# Substitutions in a nanobody against a RES domain-containing protein

The target was a RES domain-containing protein from Balneolaceae.

Target sequence: MEVFRITKSSYSRDLNGEGARRHGGRWNAVGTPMLYTSEHESLAALEVLAHISLASAPDDLALVAIHIPNPGKPRIIRPEQLPDHWRSYPASDELAEMGTQWIQSQDSLLLKVPSVLIPSEWNILINPGHPDFDTIDIREVRPFQFDDRLRN

Starting nanobody, numbered sequentially: QVQLQESGGGLVQAGSSLRLACAATGSTVPPSNMGWYRQAPGKQRGMVAIILGDIFINYADSVKGRFTISRDNAKNTVYLQMNSLKPEDTATYYCHAAISELEGDLWETEHYWGQGTQVTVSS

Predicted structure:
Amino acid sequence: MEVFRITKSSYSRDLNGEGARRHGGRWNAVGTPMLYTSEHESLAALEVLAHISLASAPDDLALVAIHIPNPGKPRIIRPEQLPDHWRSYPASDELAEMGTQWIQSQDSLLLKVPSVLIPSEWNILINPGHPDFDTIDIREVRPFQFDDRLRN
Amino acid sequence: QVQLQESGGGLVQAGSSLRLACAATGSTVPPSNMGWYRQAPGKQRGMVAIILGDIFINYADSVKGRFTISRDNAKNTVYLQMNSLKPEDTATYYCHAAISELEGDLWETEHYWGQGTQVTVSS
């Protein structure tokens, strides 16, 4: 199984979920490490676009492809299981609590959650504290830039 | 310090239109995200319309087809055009803005809220 994230080039080898632990995210409370990835490279790119203007896009981005040899049985949260406001911005604390409880449970290595941007597609959350976490491996790191035609 | 100033609220009859505006001032970094939220008495604040980055627009189901969000990045201003207003649209409308920076693999986001502008729609 392969999953994807886009980071600053200097952080492209960091898989520890420390940024999420320090600041929290949609699916984790502050203090809970979590590794955010997307099922597709294109979805990872769209997630970046939701935080920036293309005119101000960083020039030091890298695409990271992560290989998961033993994904096990991922836990799945479907849109029907979520509160009506789950796509809100800023994100609901309720979602962060759901993801934090999943981390603490050690239930699975992976949690599949719907993308707020494309709800029929999946972001893949990885528990850095899970016993099988050390089996995942970086398959590829390459420079990433948005196409110049998107700037117009 | 970023400040948000809303305008354009008021009392109107059902079926009328209003246009809300919210200007962001006091920042050298333009907001990455802007949006509108509303809160009626006795209810929780809910999303009405948001723009994420330059291109992702999302509306609450209750306003789709009647409300249009837009922004003018040169002025750091977000607008909400509200057509075919209903009594159910009566609420305090709050502007929201976010400034996000990618710090390595982490988005650091600061959130800002306006004071609110009242919209009242009578039958």
């Amino acid at each position: 199984m392969e999953v994807f994230r886009i980071t600053k080039s200097s952080y492209s080898r960091d898989l520890n979920g420390e940024g999420a632990r320090r600041h929290g995210g949609r699916w984790n409370a502050v203090g809970t490490p979590m590794l955010y990835t997307s099922e597709h490279e294109s979805l990872a790119a769209l997630e970046v676009l939701a935080h920036i203007s293309l005119a101000s896009a960083p020039d030091d981005l890298a695409l990271v492809a992560i290989h998961i040899p033993n994904p096990g049985k991922p836990r799945i949260i479907r849109p029907e299981q979520l509160p009506d406001h789950w796509r809100s911005y800023p994100a609901s604390d309720e979602l962060a609590e759901m993801g934090t409880q999943w981390i603490q449970s050690q239930d699975s290595l992976l949690l599949k959650v719907p993308s707020v941007l494309i709800p029929s597609e999946w972001n893949i959350l990885i528990n850095p504290g899970h016993p099988d976490f050390d089996t995942i491996d970086i398959r590829e790191v390459r420079p990433f830039q948005f196409d110049d035609r998107l700037r117009n | 310090q970023v400040q948000l100033q809303e305008s354009g609220g008021g009392l109107v009859q059902a079926g009328s239109s209003l246009r809300l505006a919210c200007a962001a001032t006091g920042s050298t970094v333009p907001p990455s995200n802007m949006g509108w939220y509303r809160q009626a008495p006795g209810k929780q604040r809910g999303m009405v319309a948001i723009i994420l980055g330059d291109i992702f627009i999302n509306y609450a189901d209750s306003v789709k087809g009647r409300f249009t969000i837009s922004r003018d990045n040169a002025k750091n201003t977000v607008y909400l055009q509200m057509n075919s207003l209903k009594p159910e649209d009566t609420a305090t409308y709050y502007c929201h803005a976010a400034i996000s920076e990618l710090e390595g693999d982490l988005w650091e986001t600061e959130h800002y809220w306006g004071q609110g502008t009242q919209v009242t729609v009578s039958s």

All structures and binding outcomes here were computed rather than measured.

## D105->I

Under D105->I, predicted affinity fell sharply. In CDR3, D105 had formed a salt bridge with target R5 and rested against target T7. The variant could not be placed reliably, but isoleucine cannot pair with arginine's charge, which probably contributed.

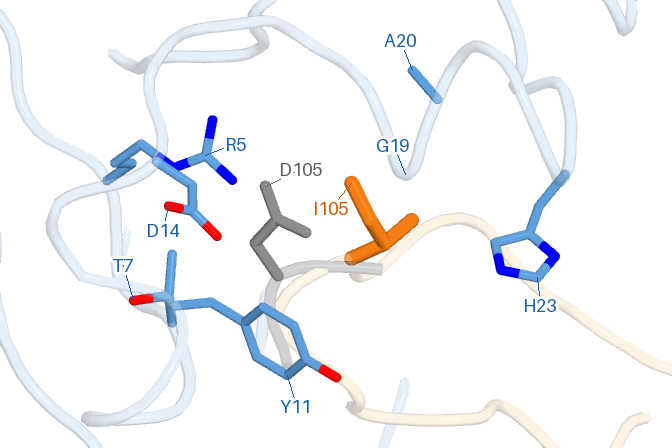
D105->I (old side chain gray, new orange) with target R5, T7, G19 and H23 in blue. Here and below, any dashes link polar atoms that lie close in one sampled model; some don't hold up in repeat predictions, and the text doesn't count them.

## W107->F

In this model, W107->F appeared to leave binding no better or worse. Either ring at this CDR3 position lay against target V48, H51 and I52, suggesting that the smaller aromatic covered this largely nonpolar patch adequately. W107 was retained.

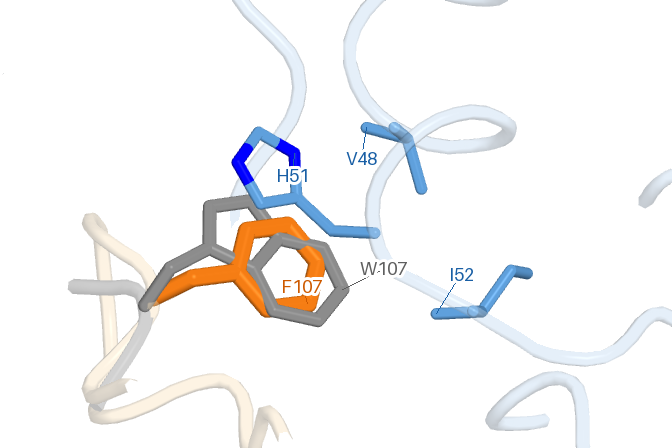
W107->F with target V48, H51 and I52.

## G53->L

Relative to the parent sequence, G53->L made the predicted interaction much weaker. G53 in CDR2 had only grazed target L49, A50 and I52. No dependable pose emerged for the variant; leucine may have crowded the interface or strained a turn suited to glycine. G53 stayed.

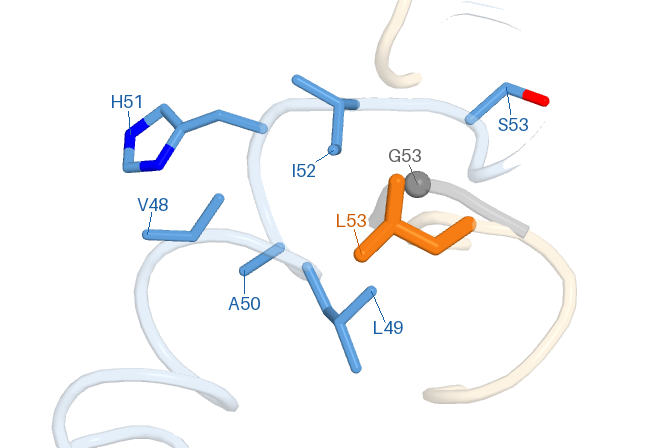
G53->L, overlaid on the parent's pose, with target V48 through S53.

## G104->Y

With G104->Y in place, the nanobody was predicted to bind better. The CDR3 glycine had shared a backbone hydrogen bond with target K8. Tyrosine instead reached target Y11, E18 and R22 and hydrogen-bonded to the arginine. Covering this surface plausibly outweighed the lost bond and some lost packing by binder D105 and W107. The variant became the parent sequence.

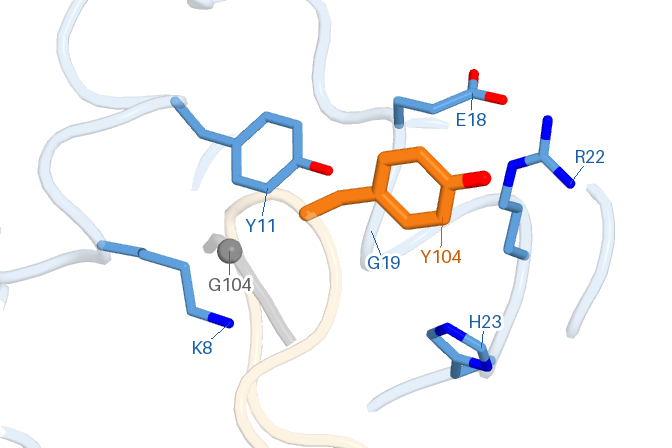
G104->Y with target K8, Y11, E18 and R22.

## F56->L/D105->E

What F56->L/D105->E did to predicted binding was reduce it. In CDR2, F56 had covered target L46, L49, A50 and L117, whereas leucine reached only L46 and A50. Binder E105 gained contacts around target G17 and E18 but lost the salt bridge to target R5, despite keeping its charge. Either change could have been responsible, and neither was kept.

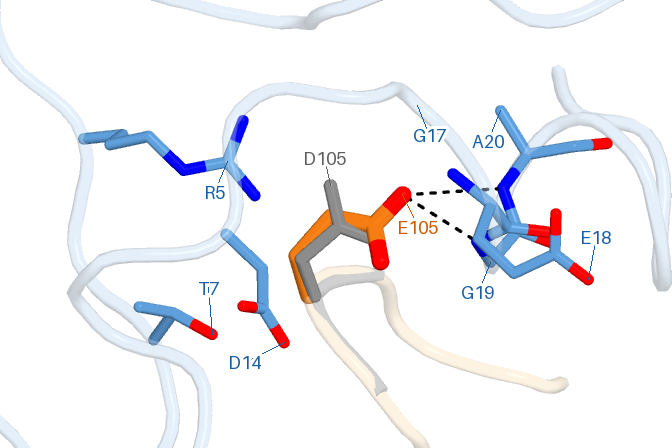
D105->E with target R5, G17, E18 and G19.

## I50->S/N58->I

The I50->S/N58->I variant was modelled as binding far more tightly than the parent sequence. In CDR2, I50 had only brushed target Y89, while serine's hydroxyl hydrogen-bonded to that residue's backbone. Binder N58 had lacked any consistent contact, and isoleucine just reached target R87 and V116. Framework M47 also met target S88, and the CDR3 backbone gained hydrogen bonds to target H23. The two effects could not be separated, and both substitutions were carried forward.

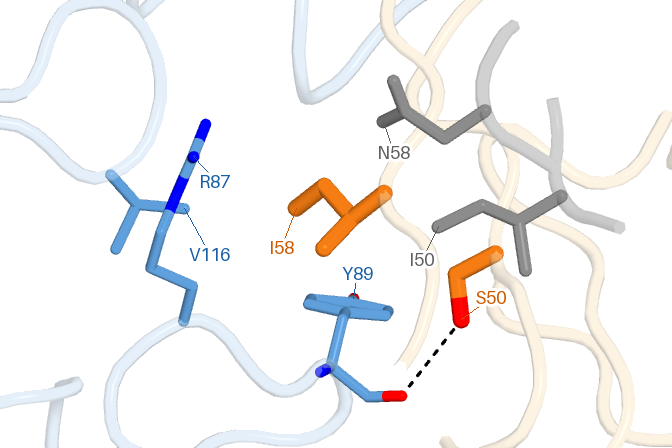
I50->S/N58->I with target R87, Y89 and V116.

## D54->E/Y104->H

Under D54->E/Y104->H, computed affinity moved upward. E54 in CDR2 preserved a hydrogen bond to target S53 but lost one to the backbone of target L54. Binder H104 kept a ring against target Y11, E18 and R22, without tyrosine's hydrogen bond. The benefit may have arisen elsewhere, since binder G53 and W107 gained hydrogen bonds to target A50 and H51, respectively. Both substitutions entered the parent sequence.

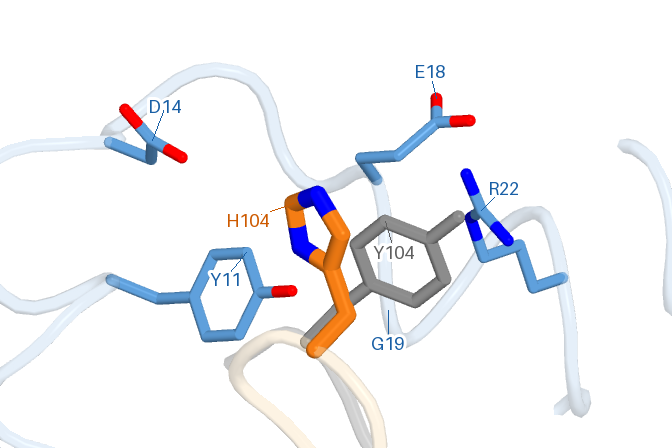
Y104->H with target Y11, E18 and R22.

## S50->M/S100->T

In this model, S50->M/S100->T appeared to leave the nanobody far worse at binding. Binder S50 had bonded to the backbone of target Y89, and S100 in CDR3 had sat against target H51. Methionine removed a hydroxyl and both replacements added bulk, but without a trustworthy pose the cause remained uncertain. Both serines stayed.

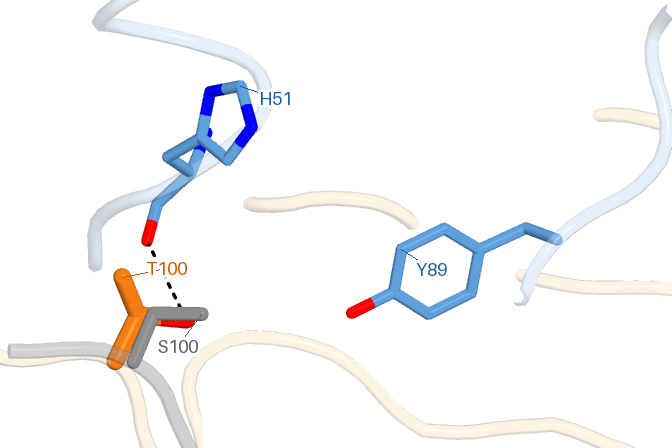
S100->T with target H51 and Y89.

## I58->Q

Relative to the parent sequence, I58->Q made the modelled interaction much weaker. Glutamine replaced a glancing contact with a hydrogen bond to the backbone of target R87. Meanwhile, binder S100 gained a bond to target H51, W107 lost its own along with its packing against target V48, and binder E103 lost a backbone bond to target H23. These CDR3 changes may have cost more than the new bonds supplied. I58 was retained.

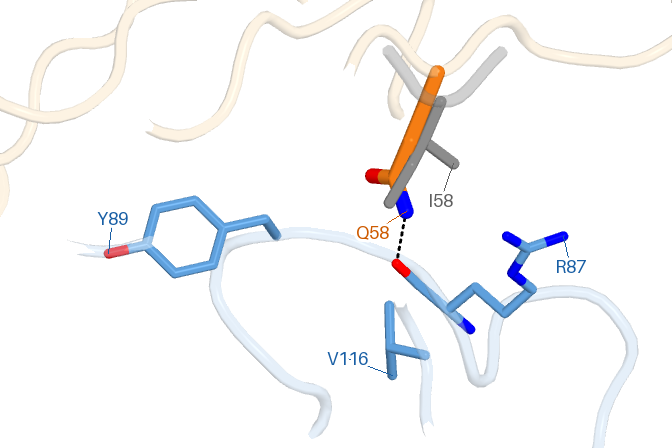
I58->Q with target R87, Y89 and V116.

## F56->L/H104->L

With F56->L/H104->L in place, the nanobody was expected to bind much worse. Both leucines retained their predecessors' partners, so local contacts did not explain the drop. Binder G53, E103 and W107 lost hydrogen bonds to the target, suggesting that exchanging flat rings for branched side chains disturbed the wider fit. The pair was discarded.

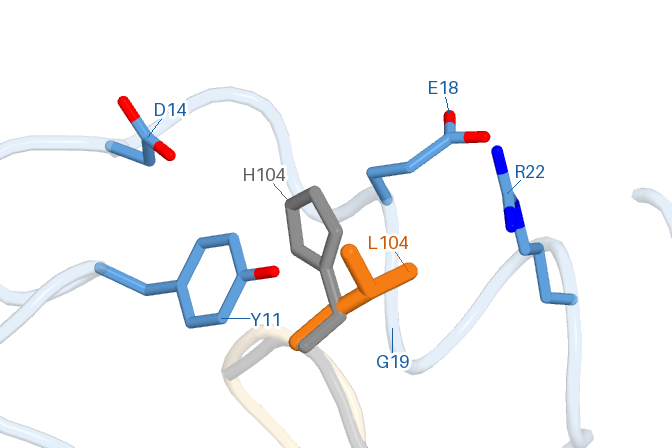
H104->L with target Y11, E18, G19 and R22.

## L106->Y

The effect of L106->Y on predicted binding was to improve it. Like leucine, this CDR3 tyrosine lay against target G19, A20 and Y36. Elsewhere, binder N33 replaced G53 as a hydrogen-bond partner for the backbone of target A50. These similar contacts offered no clear reason for the gain. Y106 joined the parent sequence.

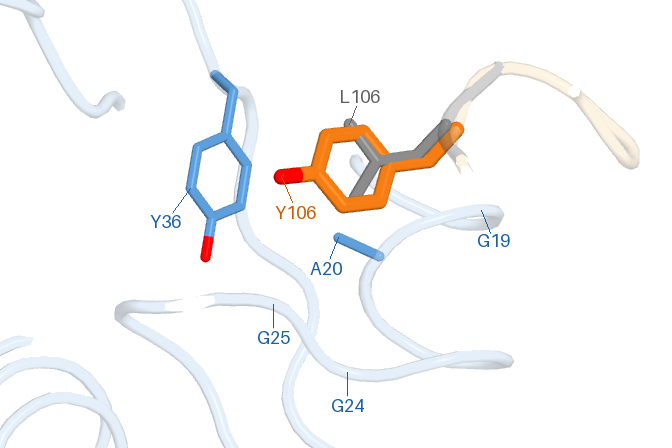
L106->Y with target G19, A20 and Y36.

## Y106->F

The Y106->F variant was predicted to bind about as tightly as the parent sequence. Phenylalanine kept tyrosine's partners and added target G25, while binder G53 regained its backbone bond to target A50. The hydroxyl therefore seemed dispensable, although Y106 stayed.

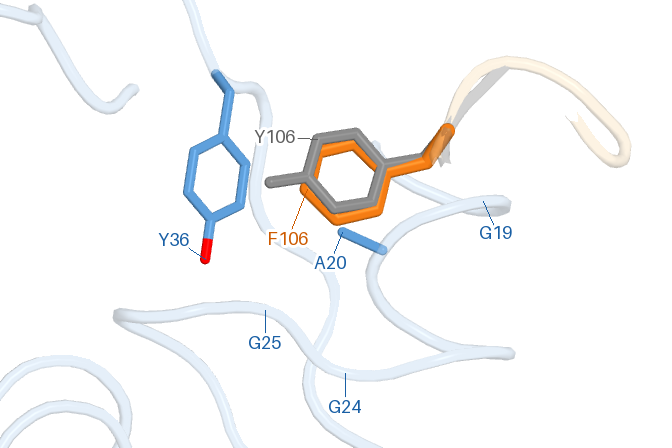
Y106->F with target G19, A20, G25 and Y36.

## Y106->A

Under Y106->A, computed affinity hardly moved. Alanine touched only target G19, giving up A20 and Y36. Because so small a residue matched tyrosine, the earlier gain may have come from removing leucine rather than adding a ring. The parent sequence was unchanged.

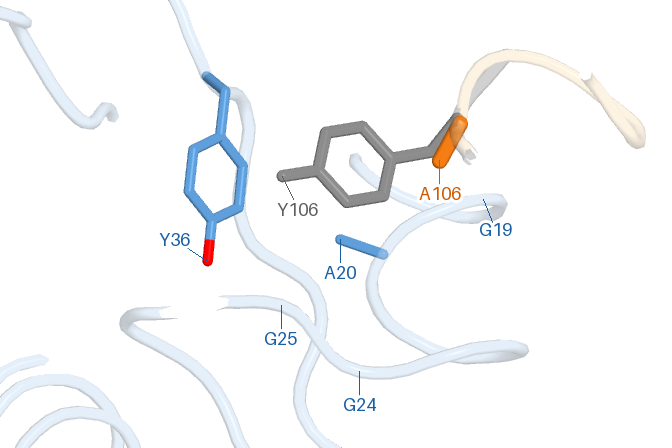
Y106->A with target G19, A20 and Y36.

## E54->D/H104->G

In this model, E54->D/H104->G appeared to worsen binding. Restoring these starting residues recovered their hydrogen bonds to the target backbone at L54 and K8. However, glycine left target Y11, E18 and R22 without a ring to rest against, and S32 and N33 in CDR1 lost contacts. Together with G104->Y, this suggested that a ring at binder position 104 was useful, though E54->D may also have contributed. Neither reversion was kept.

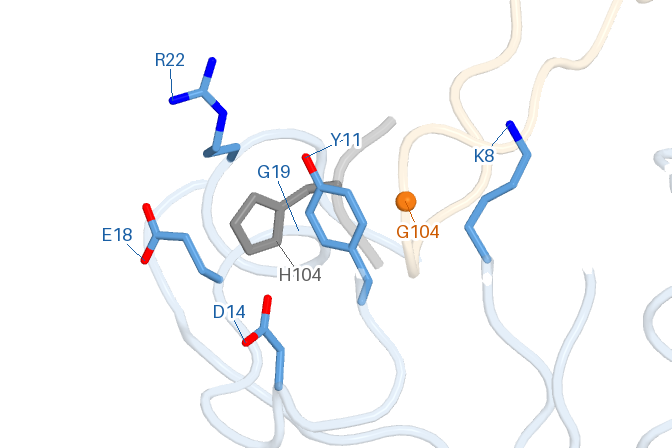
H104->G with target K8, Y11, E18 and R22.

## L52->N/F56->L

Relative to the parent sequence, L52->N/F56->L weakened the predicted interaction. In CDR2, polar N52 kept target Y89 but lost A50, while L56 left target L46, L49 and A50, touching only V116 and L117. Binder I55 partly filled in, and binder N33 lost its hydrogen bond to target Y89. Poorer hydrophobic packing was a plausible cause, and the pair was rejected.

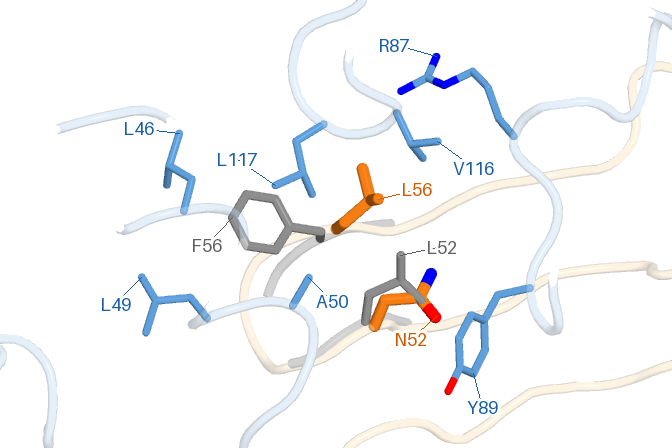
L52->N/F56->L with target L46, L49, A50, Y89, V116 and L117.

## The final design: I50->S/D54->E/N58->I/G104->H/L106->Y

The best design was the parent sequence established by L106->Y. It had a confidently modelled interface and was predicted to bind far better than the starting nanobody.

Final sequence: QVQLQESGGGLVQAGSSLRLACAATGSTVPPSNMGWYRQAPGKQRGMVASILGEIFIIYADSVKGRFTISRDNAKNTVYLQMNSLKPEDTATYYCHAAISELEHDYWETEHYWGQGTQVTVSS

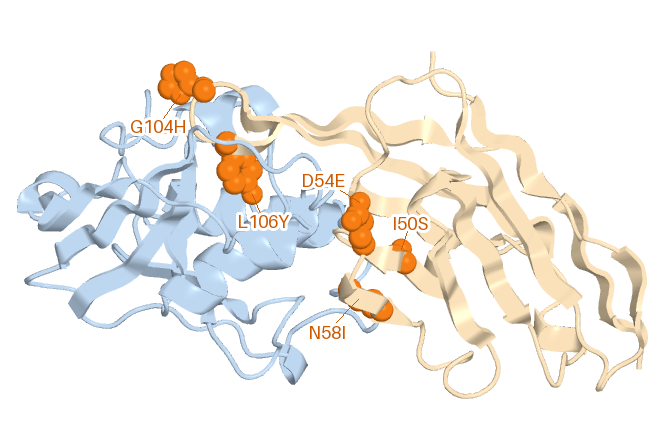
The final complex, with the target pale blue, the binder pale orange and the substituted side chains as orange spheres.

## What this target wanted from a binder

In CDR2, the predictions favored a small hydrogen-bond donor, S50, facing the backbone of target Y89, together with nonpolar I58. They also favored keeping hydrophobic L52 and F56 around target A50. Binder N33, Y37, H96, A98, H111 and W113 surrounded target Y89 and P90 but were never varied.

In CDR3, the predictions favored D105 opposite target R5 and a polar ring at 104 against target Y11, E18 and R22, best as histidine alongside binder E54. Either tryptophan or phenylalanine served at binder position 107, while 106 accepted tyrosine, phenylalanine or alanine in preference to leucine.

The predictions argued against leucine at binder position 53, glutamine at 58 and isoleucine at 105, and against enlarging S50 and S100 together. Every variant containing F56->L also fared worse, although that substitution was never tested alone.